Engineer: The target is a porin family protein from Bacteroidales: MKKNFILLFICSFLSLGAQGQSYKYQGEVLGGYSAGIGTFSLDRVNLHTVHGVRFNQYLFAGVGLGVDYFYNFDAYLSDIDTKGELTMPIFFDIKGYLPVSPKVSIFASFDIGAGIGLTEGVSGSKGLMFTPAIGTSLKVSSKNAVTLSAGYNYQAWSESGLKVNTDAISLKLGFQF

The starting design is a 76-residue minibinder: SLIARFIEKNAKNPVFQIFLRYYREQEDAGSEDEQFEKGFRAMKRKYGGDPRYQLMFEKIEAVLFLLRIEARRRAQ

Where do they meet?

Analyst: All structures and outcomes here are computed predictions, not measurements. Binder helix 4 lies against hydrophobic target residues, including F40, F73, W157 and L162, and its arginines pair with the target's acidic D74, E85 and E159. Each mutant is compared with the parent sequence, the best design so far.

Engineer: Binder L2, in helix 1, touches target Y76. Does L2->F cost us anything in binding?

Analyst: No cost; predicted binding holds. Phenylalanine meets the same tyrosine, apparently adding little, so L2 stays.

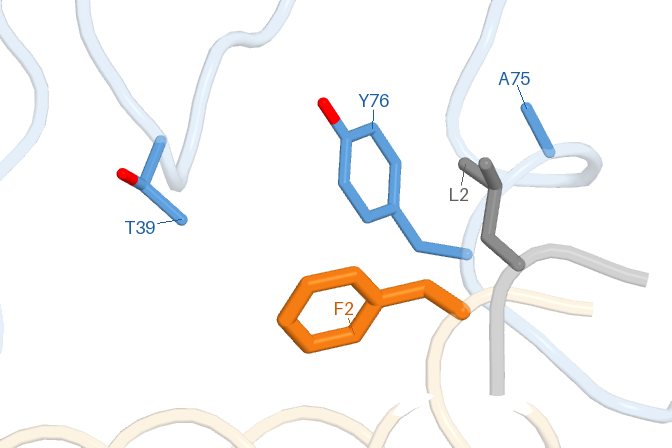
L2->F near target T39, A75 and Y76, with the old side chain gray, the new one orange and target residues blue. Dashes in these pictures mark polar contacts in a single prediction; the description keeps to bonds found in a majority of the models.

Engineer: In helix 4, E61 grazes target L162, K163 and V164; F65 contacts target F40, W157, E159 and V164; R68 meets target S160 and L162; and I69 touches target F73, G121 and V122. Could E61->G + F65->H + R68->N + I69->T cost some grip?

Analyst: Yes, the predicted grip loosens, and no reliable pose emerges. Losing hydrophobic packing may contribute, and glycine may weaken the helix, but these effects cannot be separated.

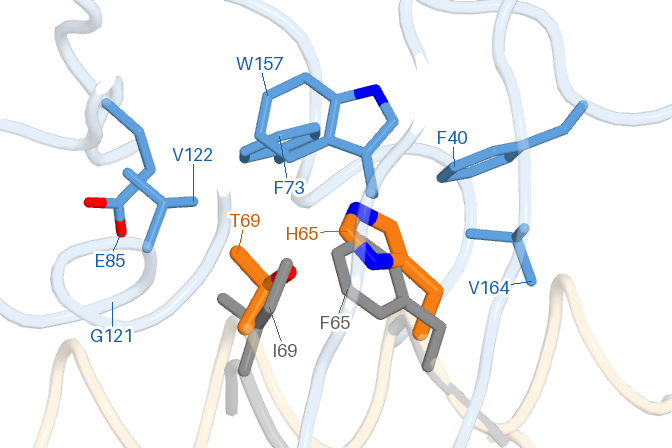
F65->H + I69->T laid onto the parent's pose, near target F40, F73, V122 and W157.

Engineer: R72, in helix 4, forms a salt bridge with target E159. Summarise the binding consequence of R72->M.

Analyst: Reduced predicted binding, with the binder's placement uncertain. Neutral methionine cannot pair with glutamate, which probably explains it.

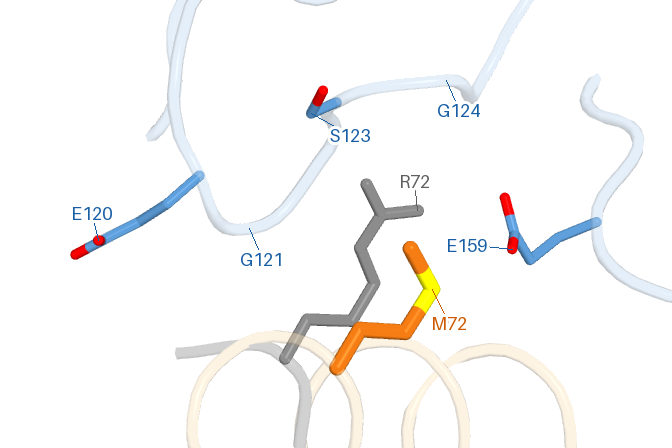
R72->M near target E120, G121 and E159.

Engineer: A62, in helix 4, rests against target F40. Does the A62->L mutant hold on as well as before?

Analyst: Yes, just as well, as modelled. Leucine also reaches target T39, without evident benefit, so A62 stays.

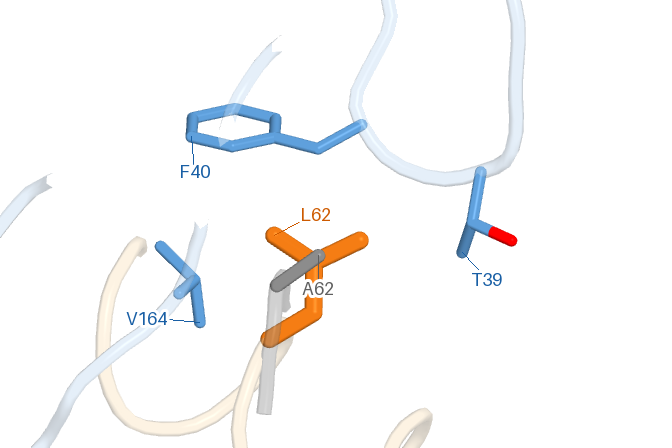
A62->L near target T39, F40 and V164.

Engineer: Binder F65 sits among target F40, W157, E159 and V164. What does F65->W do to affinity?

Analyst: It raises predicted affinity, and W65 joins the parent sequence. Tryptophan contacts target L42, F73, W157, E159, V164 and T166, and hydrogen-bonds to S125 and E159. Its larger ring, with an NH group, probably suits this partly polar pocket.

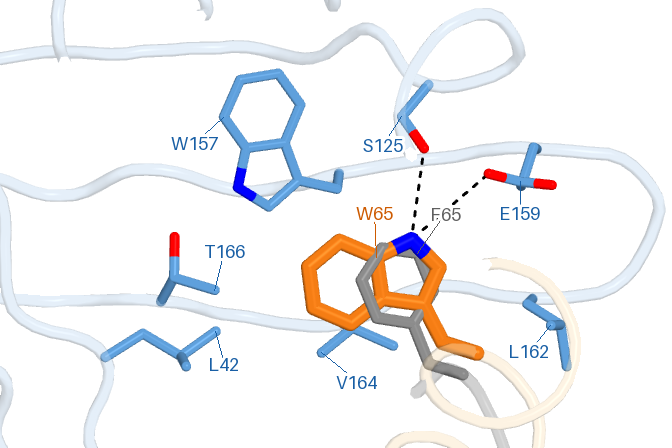
F65->W near target L42, S125, W157 and E159.

Engineer: Binder L2 now contacts target A75 and Y76; I69 meets target F73, G121 and V122; E70, in helix 4, touches target S78 and I80; and terminal Q76 meets target E120. Does L2->M + I69->R + E70->L + Q76->F cost us anything?

Analyst: Yes, predicted binding falls sharply, leaving no dependable pose. Forcing arginine into isoleucine's nonpolar site is a plausible cause, though no substitution is isolated.

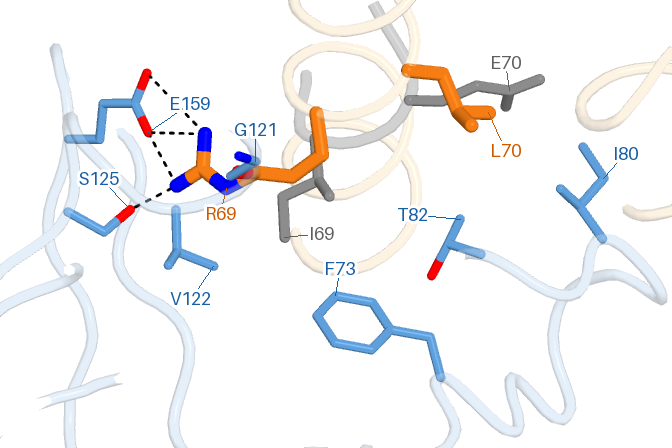
I69->R + E70->L near target F73, I80 and V122.

Engineer: K44, in helix 3, brushes target G161. Could K44->R cost some grip?

Analyst: No, the modelled grip stays as before. Arginine finds no lasting contact here, and the parent sequence keeps lysine.

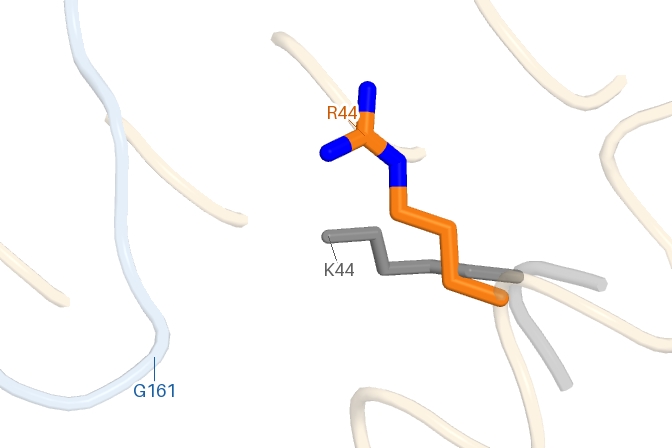
K44->R near target G161.

Engineer: Binder I69 nestles against target F73, G121 and V122. Summarise the consequence of I69->L.

Analyst: Reduced binding is predicted. Leucine keeps target F73 and G121 but misses V122, and binder W65 loses target T166. With size unchanged, the branching pattern seems to matter.

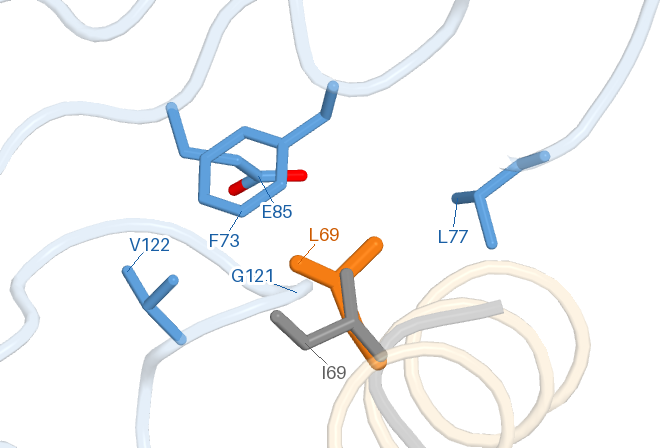
I69->L near target F73, G121 and V122.

Engineer: Starting from those same isoleucine contacts, does the I69->A mutant hold on as well?

Analyst: No, it is predicted to hold on less well. Alanine also misses target V122, and binder E70 loses target S78 and I80. Both mutants suggest that reaching V122 is useful, so I69 stays.

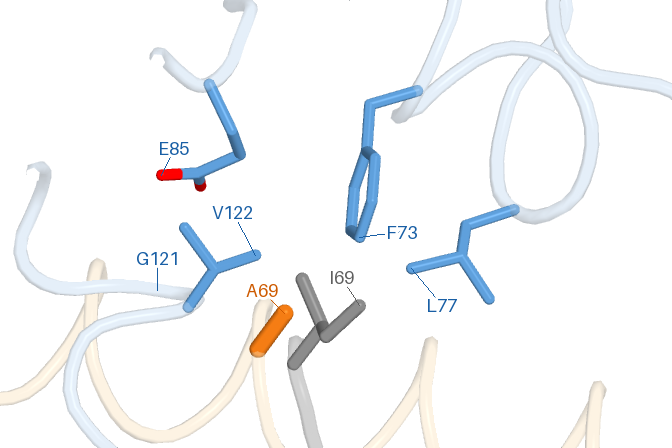
I69->A near target F73, G121 and V122.

Engineer: L64, in helix 4, leans on target L162. What does L64->A do to affinity?

Analyst: It raises computed affinity and is carried forward. Alanine still touches L162, while binder L55 and E58 gain contact with target T39, and binder R5 hydrogen-bonds to the target's L77 backbone. Less bulk may let the helix settle better.

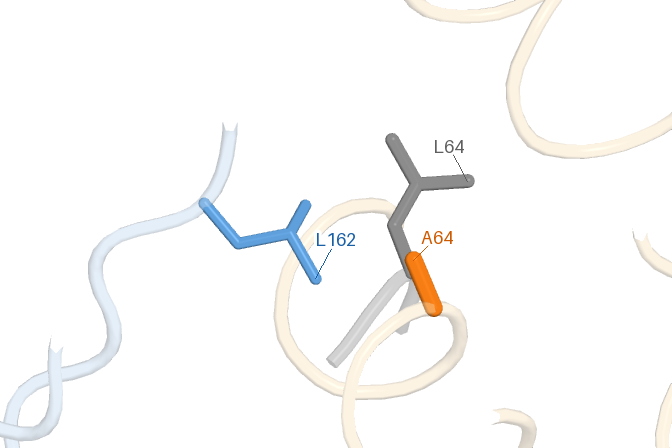
L64->A beside target L162.

Engineer: Binder R68 now salt-bridges target E159, hydrogen-bonds to the S160 backbone and touches L162. Does R68->K cost us anything?

Analyst: Yes, some predicted binding is lost. Lysine touches all three but makes neither polar bond, and binder W65 loses its hydrogen bond to E159. Arginine's branched head group apparently offers more than charge.

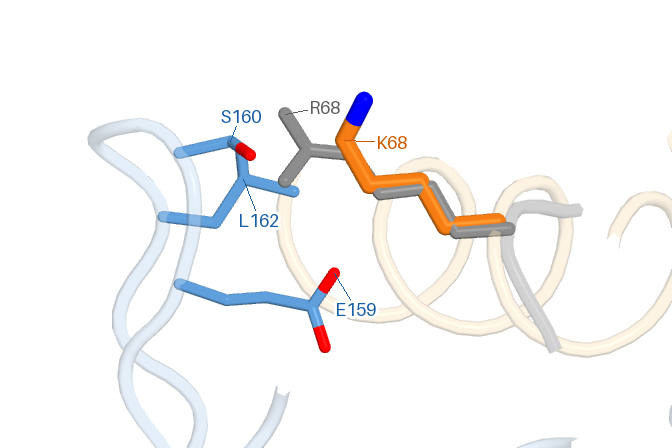
R68->K near target E159, S160 and L162.

Engineer: Binder E70 now has no persistent target contact. Could E70->A cost some grip?

Analyst: No, the expected grip is unchanged. Alanine only skims target L77 and I80, suggesting that neither side chain contributes much. E70 stays.

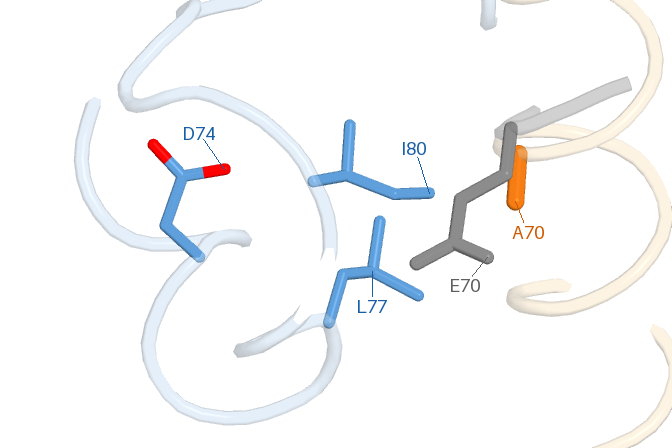
E70->A near target D74, L77 and I80.

Engineer: Binder A11, in a loop, and R41 and K44, in helix 3, lack stable contacts, while K59, in helix 4, touches target T39. Summarise the consequence of A11->R + R41->F + K44->R + K59->R.

Analyst: Enhanced predicted binding, and all four enter the parent sequence. F41 covers target G161 and L162, R44 hydrogen-bonds to the G161 backbone, and the binder's own F40 reaches L162. R11 remains unengaged, and R59 merely grazes T39. Helix 3 plausibly supplies the gain, but no single substitution can be credited; K44->R alone was neutral earlier.

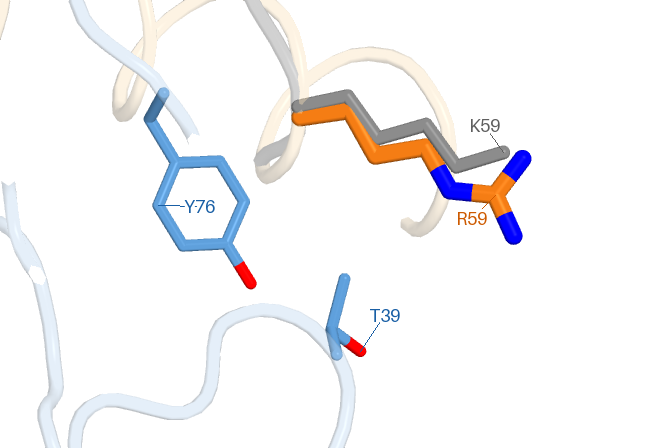
K59->R near target T39 and Y76.

Engineer: Binder R44 hydrogen-bonds to target G161. In helix 4, E58 hydrogen-bonds to target T39, E70 lies near the like-charged target D79, and R73 salt-bridges target D74 and E85. Does R44->K + E58->G + E70->A + R73->M hold on as well?

Analyst: No, it holds on less well in the prediction. A70 touches target L77 and I80, and M73 meets target F73, I80, T82 and E85, but those hydrogen bonds and salt bridges disappear. The new contacts probably cannot compensate, though which loss matters most is unclear.

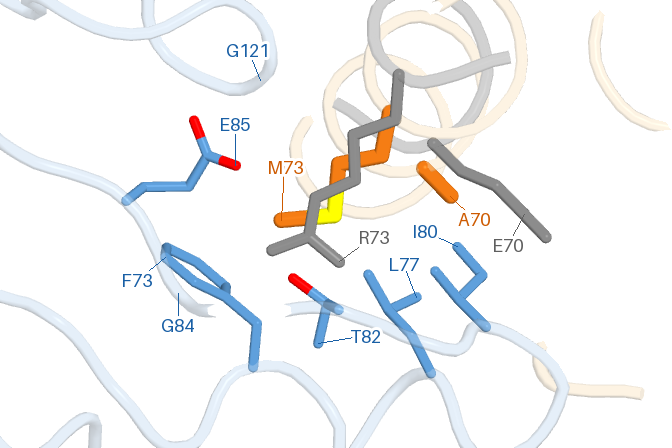
R73->M + E70->A near target F73, L77, I80 and E85.

Engineer: With binder E70 still near target D79, what does E70->A alone do to affinity?

Analyst: Nothing meaningful; predicted affinity holds steady. Alanine touches target I80, while binder W65 loses target T166. Removing the like charge seems to bring no net benefit, so E70 remains.

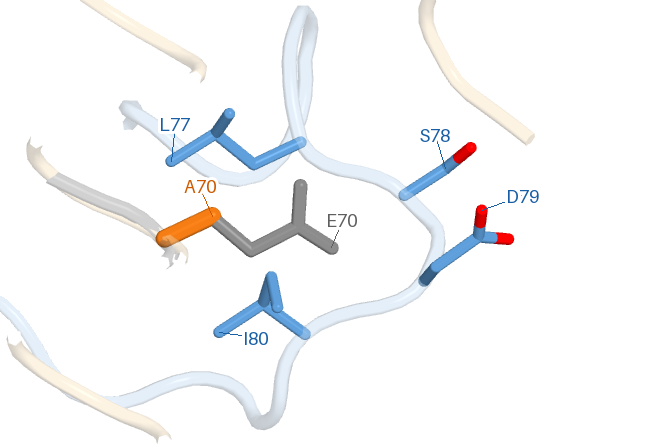
E70->A near target L77, S78, D79 and I80.

Engineer: Binder E61 now lies against target L162 and K163 and hydrogen-bonds to the K163 backbone. Does E61->R cost us anything?

Analyst: Yes, much of the predicted binding is lost, and no trustworthy pose remains. Arginine probably breaks that hydrogen bond and may be repelled by the lysine.

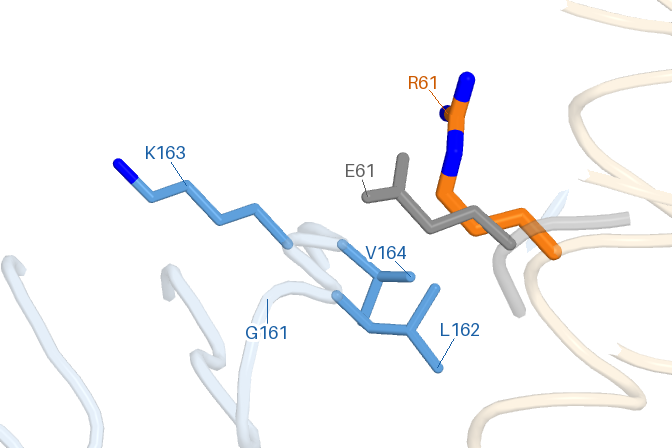
E61->R near target L162, K163 and V164.

Engineer: Which design is best overall?

Analyst: The one carrying A11->R + R41->F + K44->R + K59->R + L64->A + F65->W: SLIARFIEKNRKNPVFQIFLRYYREQEDAGSEDEQFEKGFFAMRRKYGGDPRYQLMFERIEAVAWLLRIEARRRAQ

Its predicted binding is far better than the starting design's, and its interface is modelled with confidence.

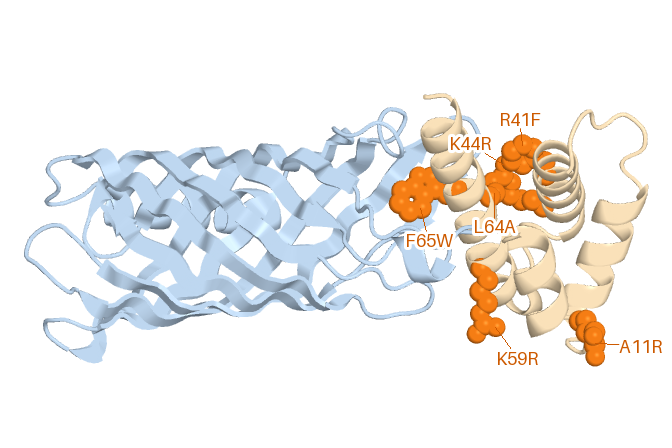
The final complex, with the target pale blue, the binder pale orange and side chains changed from the start as orange spheres.

Engineer: What does this target want from a binder?

Analyst: The predictions favor closely fitted hydrophobic side chains on helix 4: tryptophan at 65 for the pocket by target W157, isoleucine at 69 to reach target V122, and small alanine at 64. Around them, they favor glutamate at 61 beside target K163 and arginines at 68 and 72 for target E159. Combined substitutions also point, less firmly, to R73 against target D74 and E85, and to F41 and R44 by target G161 and L162.

They disfavor reversing the charge at binder position 61, reshaping I69, or giving up the arginine salt bridges. The substitutions tried singly at binder positions 2, 62 and 70 make little predicted difference.